Side-chain swaps in a minibinder against prefoldin subunit beta

The target was the beta subunit of archaeal prefoldin, a molecular chaperone, and the starting design was a 76-residue minibinder. All structures and outcomes here were computed, so statements about binding describe the predicted quality of the interface and were never tested by experiment.

Target sequence: MAYQIPKELQEKIANFEQLKTQLQMIISQKGELDARKREIDASVEALAENKEGEVYRRIGDILIKVRDRDALTAELKEESETLGVRLKSLESQEKTAREMYENLGREINESLKG

Starting design: SELSPEEEARVEAIADRILRVGNRVAKKMGLEILALFYDPDEDRWALVVGGREIEFERPPADEAALEREIERRLRQ

Predicted starting complex, target first:
């Protein structure tokens, strides 16, 4: 143990690293949900563009002929809307975490100057 | 227009092949298949996966060839 930082500053640094980790996790989750939402939105467009003919899906080992395209579209639109709500929540969490992270970083920097 | 029972059975066999093979490729790539469209007037297929559309006029009967084609298109 050749070097020690004051305990109060050690706690600030630990909290800073915790906030950084939380922010990284929020950003990662936001990216995953955003990608999923874009895929669903594109799928809704594909349904709208392929109105003629027959539609098949496979669930497990069972081939299913889709009889109600509007119901499938409504399902996908509902999932997209749910993802949108979750994304707005993550955007708010990201803003809060980033602000706290930046504020604590300034506090640590000020303590190092002192 | 409706397909005859013989035509429907053939179309369903092709659809099952495309979806079985497609599911294998999609799983490898972390993608999800929405559905497979068949247009009997154009004799054309469209597989919707990962928000993308892959069109076939003659889907390969050989499953290995079909798998390679789906994977090739999804990597583009």
């Amino acid at each position: 143990m050749a070097y020690q930082i004051p305990k109060e500053l050690q706690e600030k640094i630990a909290n800073f690293e915790q906030l950084k980790t939380q922010l990284q996790m929020i950003i990662s989750q936001k990216g995953e949900l955003d990608a999923r939402k874009r895929e669903i939105d594109a799928s809704v467009e594909a349904l709208a563009e392929n109105k003629e003919g027959e539609v098949y899906r496979r669930i497990g080992d069972i081939l299913i002929k889709v009889r109600d395209r509007d119901a499938l579209t409504a399902e996908l639109k509902e999932e997209s809307e749910t993802l949108g709500v979750r994304l707005k929540s993550l955007e708010s969490q990201e803003k809060t975490a980033r602000e706290m992270y930046e504020n604590l970083g300034r506090e640590i920097n000020e303590s190092l100057k002192g | 227009s409706e397909l005859s029972p013989e035509e429907e059975a053939r179309v369903e066999a092709i659809a099952d092949r495309i979806l079985r093979v497609g599911n294998r490729v999609a799983k490898k790539m972390g993608l999800e298949i929405l559905a497979l469209f068949y247009d009997p007037d154009e004799d054309r297929w469209a597989l919707v996966v990962g928000g993308r559309e892959i069109e076939f006029e003659r889907p390969p009967a050989d499953e290995a060839a079909l798998e390679r084609e789906i994977e090739r298109r999804l990597r583009q």

The binder's first strand lay alongside a target strand, with binder L36 and Y38 making backbone hydrogen bonds to target Y56 and E54. Its first helix covered target Y56, R58 and L63, and formed salt bridges from binder E8 to target K65 and from binder D16 to target R58. The binder's sheet and loops also faced the target helix that carries E39, S43, A46 and L47. Each step below made several swaps in the baseline, the best design up to that point.

Step 1. R20N with Y38F was predicted to be tolerated, and the baseline stayed unchanged. In the binder's first helix, N20 replaced a like-charge encounter with target R58 by a hydrogen bond, but binder D16 lost its salt bridge to that arginine, so the effects may have cancelled. F38 kept the strand pairing with target E54, which uses only backbone atoms.

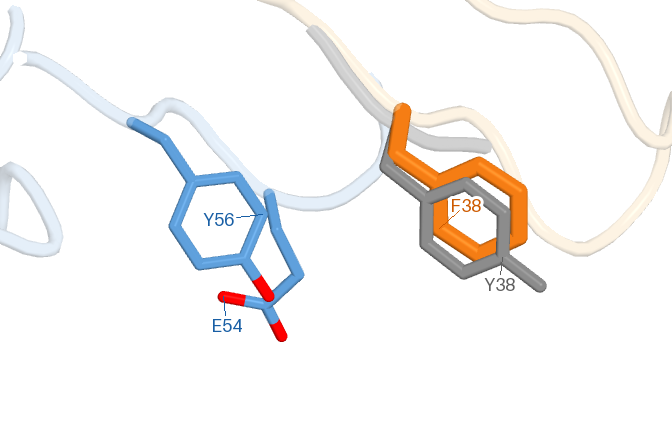
Y38F beside target E54 and Y56, with the old side chain in gray, the new one in orange and target residues in blue. In every panel, a dashed line is a polar contact in that particular model; the text goes by what most predictions agree on, which may be fewer bonds.

Step 2. D39E and G51P were predicted to destabilize the complex severely. Both binder loop positions had only grazed the target, D39 at target G53 and G51 at target E39 and A42. The variant could not be placed reliably, so its contacts are unknown. One possibility is that the loop needs the small size or backbone freedom of glycine.

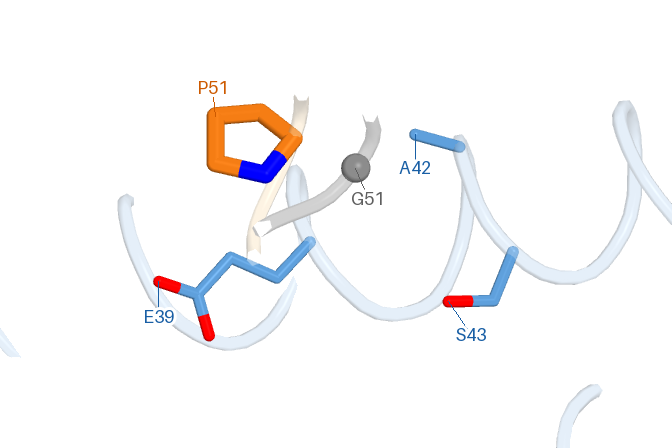
G51P near target E39, A42 and S43.

Step 3. Swapping in E32H and L36F was predicted to weaken binding greatly. Binder E32 had formed a salt bridge from its loop to target R36, while binder L36 paired with target Y56. No trustworthy arrangement emerged for the variant. A changed side-chain shape may have disturbed the pairing strand, but the two swaps cannot be judged separately.

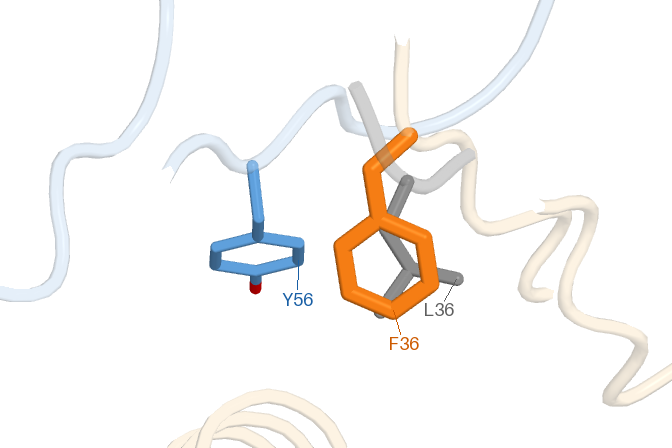
L36F beside target Y56, with the variant laid onto the earlier design's pose.

Step 4. The pair F37N and E53Q was predicted to be damaging. Binder F37 had rested against target L47, N50 and V55, whereas N37 hydrogen-bonded to target N50 and R69 and gave up both hydrophobic partners. On the binder's third strand, Q53 turned a likely repulsion from target E49 into a hydrogen bond. The new polar contacts probably failed to repay the lost packing.

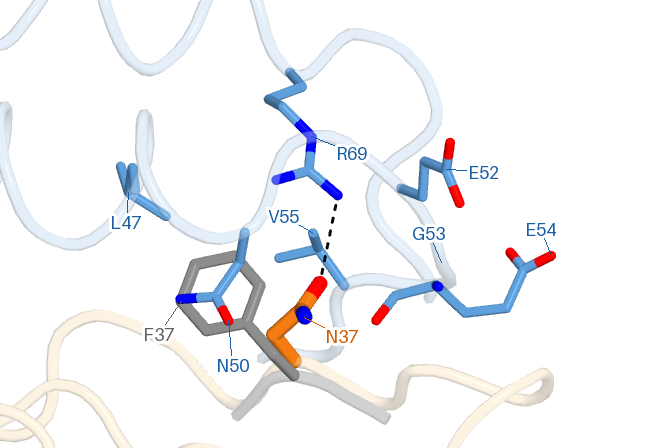
F37N among target L47, N50, V55 and R69.

Step 5. E32G and A35F were predicted to strengthen binding, and both entered the baseline. On the binder's first strand, A35 had hardly reached the target, but F35 met target S43, R57, L72 and L76. G32 traded the salt bridge to target R36 for a backbone hydrogen bond to target E39, and binder I33 gained contact with target I40. Filling hydrophobic space beside the two leucines is a plausible source of the gain, though the loop may have contributed.

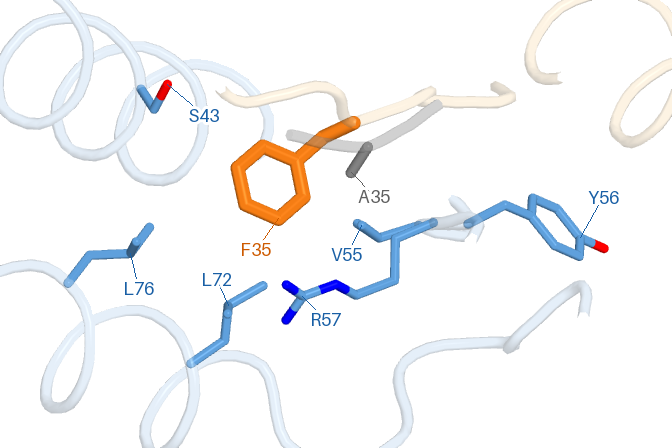
A35F with target S43, R57, L72 and L76.

Step 6. N23W together with L34V was predicted to stabilize the complex, and both were carried forward. Binder N23, in the first helix, had only brushed target R58, while W23 hydrogen-bonded to its backbone, as the NH of an indole ring can. Binder position 34 went from marginal contact to no lasting contact. The binder's loops also engaged the target helix further, with L31 and I33 gaining contacts to target E39 and G51 a backbone hydrogen bond to target S43, so part of the benefit may have been indirect.

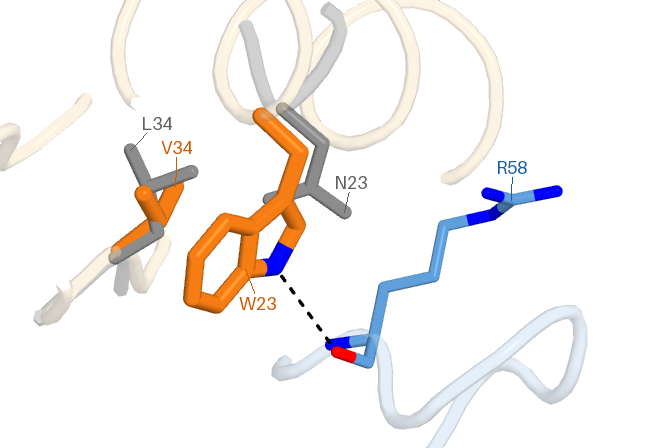
N23W and L34V, shown with target R58.

Step 7. The combination of Y38K, V48A and E53Q was predicted to be advantageous and became the baseline. Binder K38 preserved the pairing with target E54, and A48, on the second strand, drew back from target A46. Binder Q53 lay against that alanine and hydrogen-bonded to target E49 and N50. Removing a negative charge near target E49 probably helped, which would suggest that F37N caused the loss in step 4.

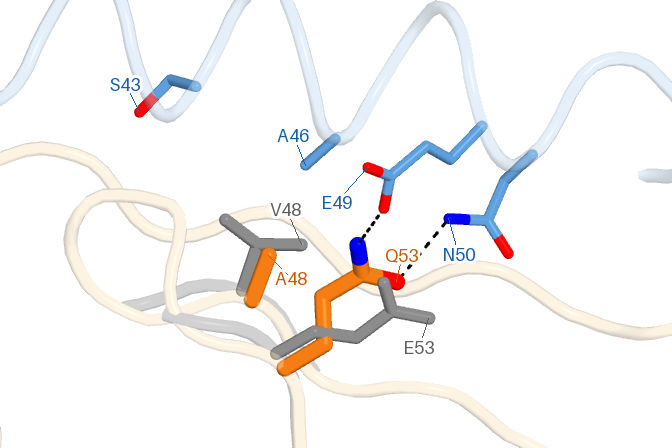
E53Q and V48A facing target S43, A46, E49 and N50.

Step 8. With R20Q and K38A, predicted binding was essentially unchanged, and neither was kept. Binder Q20 still touched target R58, now without a like charge, and A38 held the backbone bond to target E54 while adding contact with target Y56. As in step 1, neither position seemed to depend on one particular side chain.

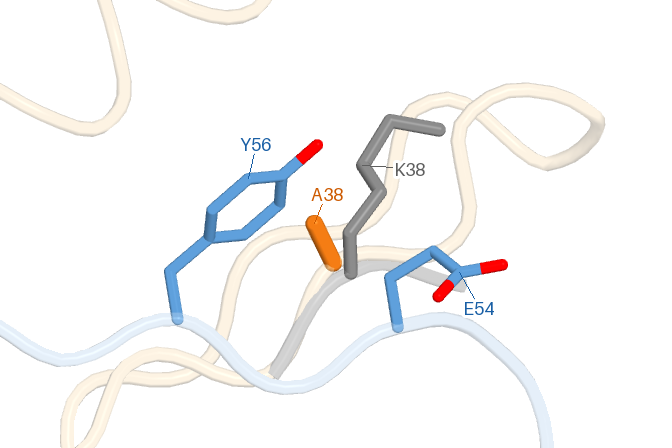
K38A next to target E54 and Y56.

Step 9. L31F, I33M and F35Q were predicted to be highly damaging. In the binder loop, F31 and M33 kept their packing partners, although position 33 lost its backbone bond to target E39. Binder Q35 hydrogen-bonded to target S43 but abandoned target L47, R57, L72 and L76, and binder W23 lost its hydrogen bond. A polar amide probably suited this leucine-lined pocket poorly.

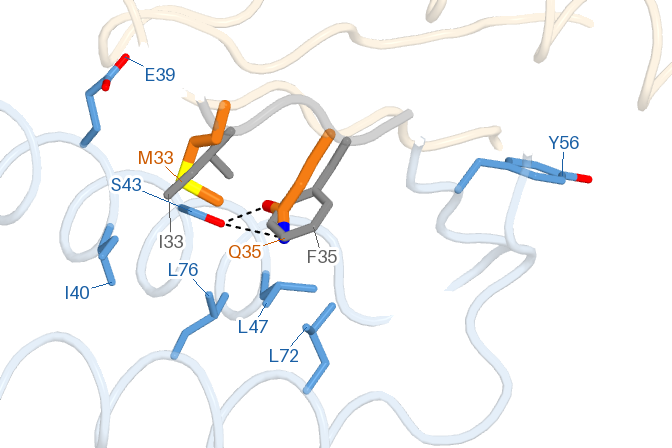
F35Q and I33M with target E39, I40, S43, L47, L72 and L76.

Step 10. I33V plus L36V was predicted to weaken binding. The shorter binder V33 held on to target E39 but no longer reached target I40 and S43. Binder V36 maintained the pairing with target Y56, while the bond from binder W23 to target R58 disappeared. Reduced coverage of the target helix may explain some of the loss.

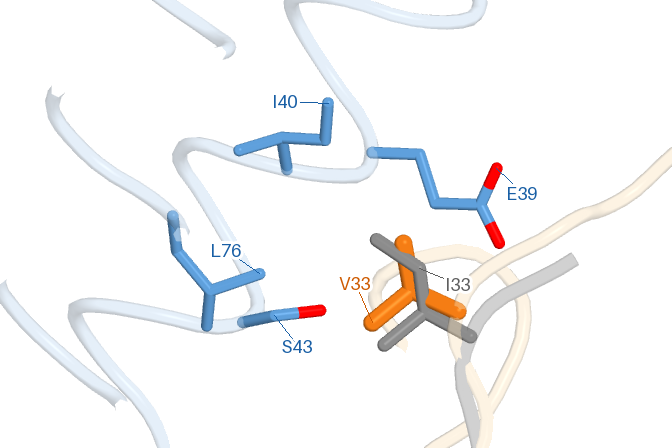
I33V near target E39, I40, S43 and L76.

Step 11. For A15S, A48V and G51A, the prediction was a strongly destabilized complex. Binder A15 had nestled against target Y56 and L63, and binder G51 had bonded through its backbone to target S43. The variant had no dependable placement to compare. Since valine at 48 had been present in earlier baselines, suspicion falls on the polar serine or, as in step 2, the loss of glycine.

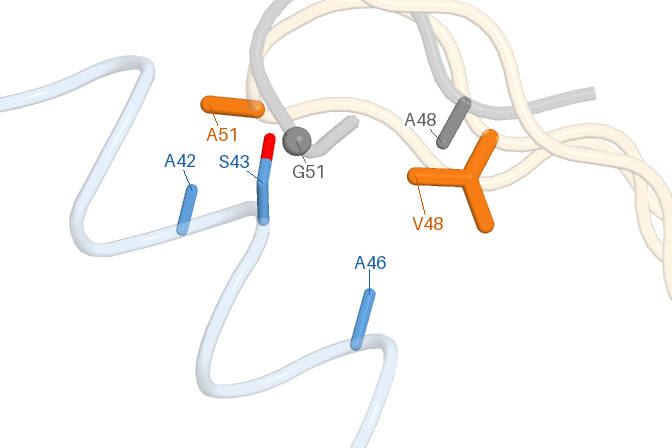
G51A and A48V beside target A42, S43 and A46.

Step 12. L19V and F35Y were predicted to weaken binding sharply. In the binder helix, V19 lost target Y56 and R57, keeping R58 and gaining L63, and binder W23 lost its hydrogen bond. Binder Y35 retained much of the phenylalanine's surroundings but exchanged target L47 for S43 and V55. Placing a hydroxyl among leucines may have been costly, as may uncovering the target strand.

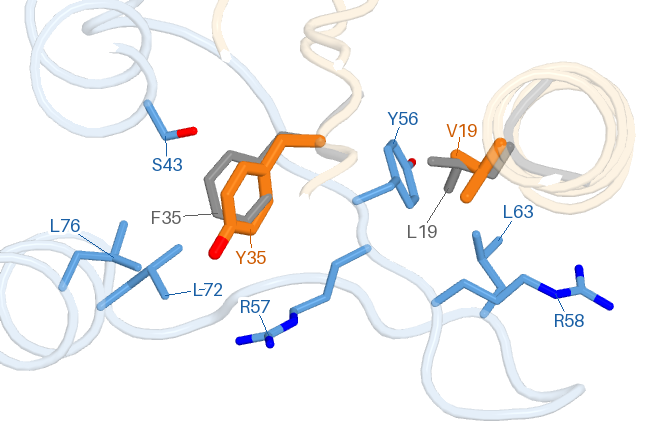
F35Y and L19V with target Y56, R57, R58, L63, L72 and L76.

Step 13. W45Y and A61S were predicted to be neutral, leaving the baseline as it was. Binder W45, on the second strand, had touched target Y56, and Y45 did not. However, binder V11 and E12 picked up contact with that ring, perhaps compensating. Binder loop position 61 had no persistent target contact in either form.

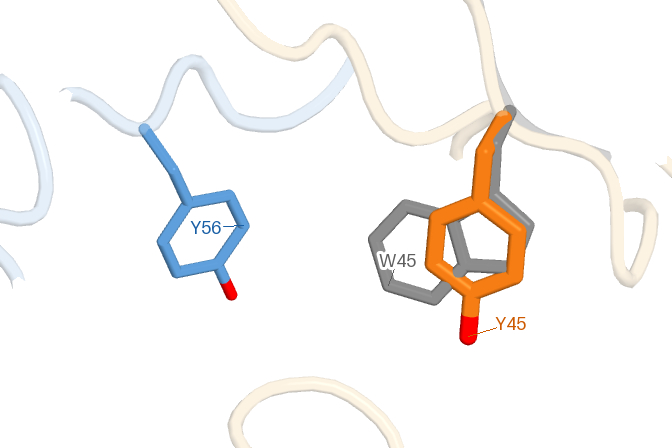
W45Y near target Y56.

Step 14. A large loss of binding was predicted for R20F with F35M. Binder F20 stayed against target R58, but M35 reached only target S43 and L47, leaving R57, L72 and L76. Binder W23 and L31 also lost contacts. A flexible methionine apparently could not stand in for the ring, although the bulky residue at 20 may share the blame.

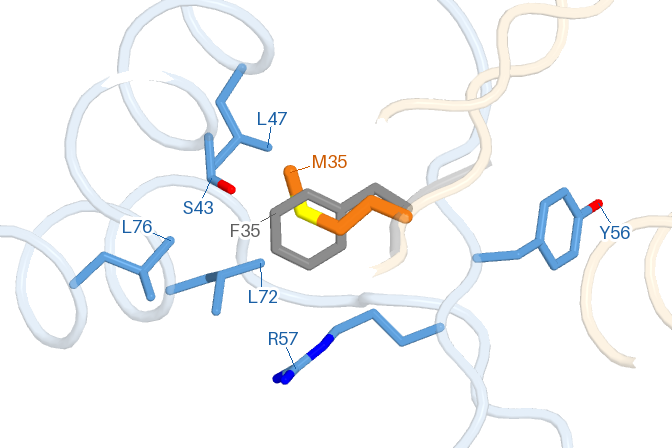
F35M among target S43, L47, R57, L72 and L76.

Step 15. I33G, F37T and K38H were predicted to destabilize the complex greatly. Without a side chain, binder G33 scarcely met the target helix, and T37 kept target N50 and V55 but lost A46 and L47. Binder H38 still paired with target E54, while F35 slipped from target R57 and L72. The widespread loss of hydrophobic packing is the likeliest explanation.

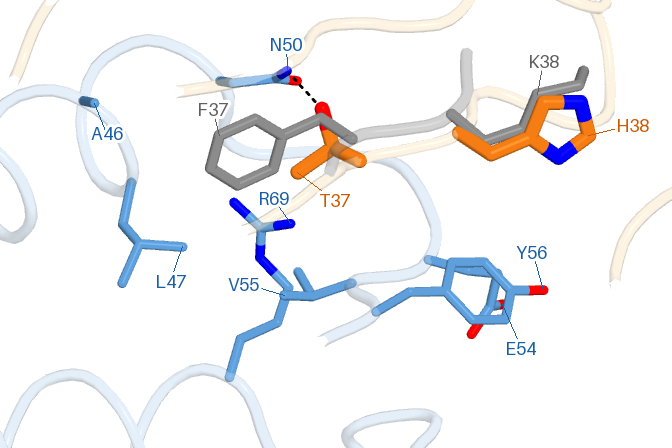
F37T and K38H with target A46, L47, N50, E54 and V55.

Step 16. V34Y combined with F37I was predicted to be very damaging. Binder V34 had lain loosely by the target strand, whereas Y34 pressed against target R36, E39, I40 and S43 and hydrogen-bonded to that arginine. Binder L31 and I33 lost their hold on target E39, suggesting that the tyrosine displaced the loop. Binder I37 kept target L47 and N50 and gained G53, but missed A46 and V55, which the aromatic ring had covered.

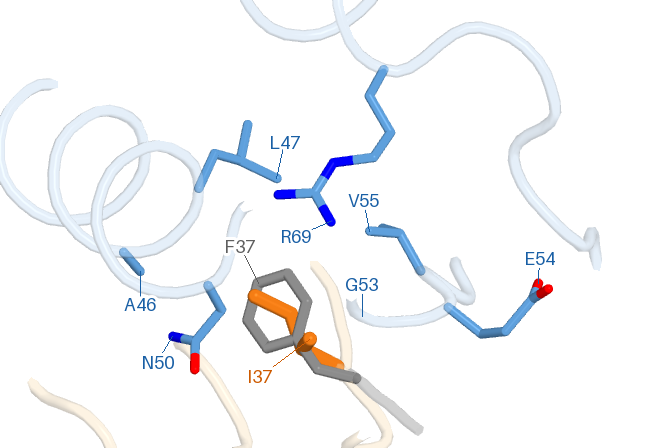
F37I beside target A46, L47, N50, G53 and V55.

Step 17. A15S, L31M and F35M were predicted to weaken binding substantially. Binder S15 lost contact with target Y56 and L63, M31 only skimmed target E39, and M35 again reached just target S43 and L47. The salt bridge from binder E8 to target K65 also broke. Both A15S and F35M had appeared in earlier losses, but neither was tested alone.

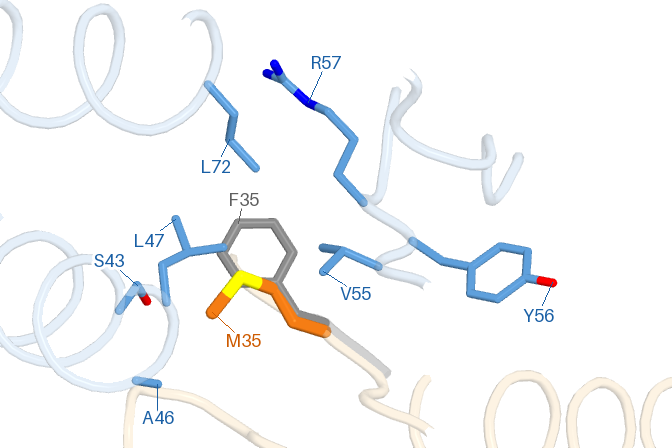
F35M with target S43, A46, L47, V55, R57 and L72.

The best design overall was the baseline from step 7, carrying N23W, E32G, L34V, A35F, Y38K, V48A and E53Q. It was predicted to bind far better than the starting design, and its interface was modelled with confidence.

Final design: SELSPEEEARVEAIADRILRVGWRVAKKMGLGIVFLFKDPDEDRWALAVGGRQIEFERPPADEAALEREIERRLRQ

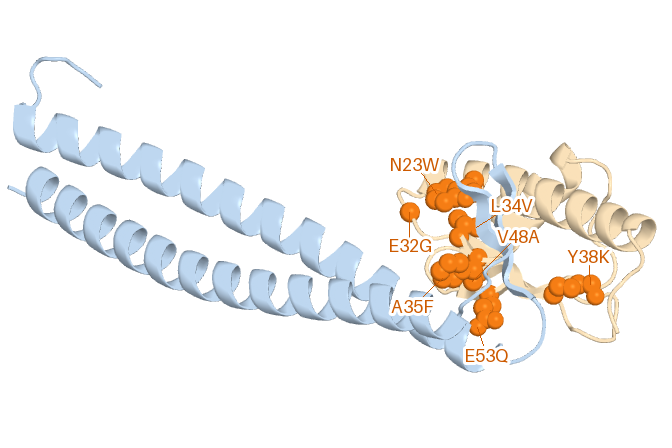
The whole final complex, with the target in pale blue, the binder in pale orange and side chains that differ from the start as orange spheres.

For this target, the predictions favor a binder strand that pairs through positions 36 and 38 with target Y56 and E54 and presents two phenylalanines. Binder F35 reached target L47, L72 and L76, while F37 covered target A46, L47 and V55. On the binder helix, they favor a small A15 and a hydrophobic L19 over target Y56, W23 at the backbone of target R58, and acidic residues at 8 and 16 opposite target K65 and R58. Along the target helix, they favor binder L31 and I33 for packing, glycines at 32 and 51, and a neutral Q53 beside target E49.

Because swaps always came in groups, these individual preferences are inferences. Binder positions 20, 38, 45 and 61 accepted some substitutions with little predicted effect. The predictions argue against replacing either phenylalanine, even with another hydrophobic residue, as well as against shortening 19 or 33, putting serine at 15 or tyrosine at 34, and exchanging L36 or G51.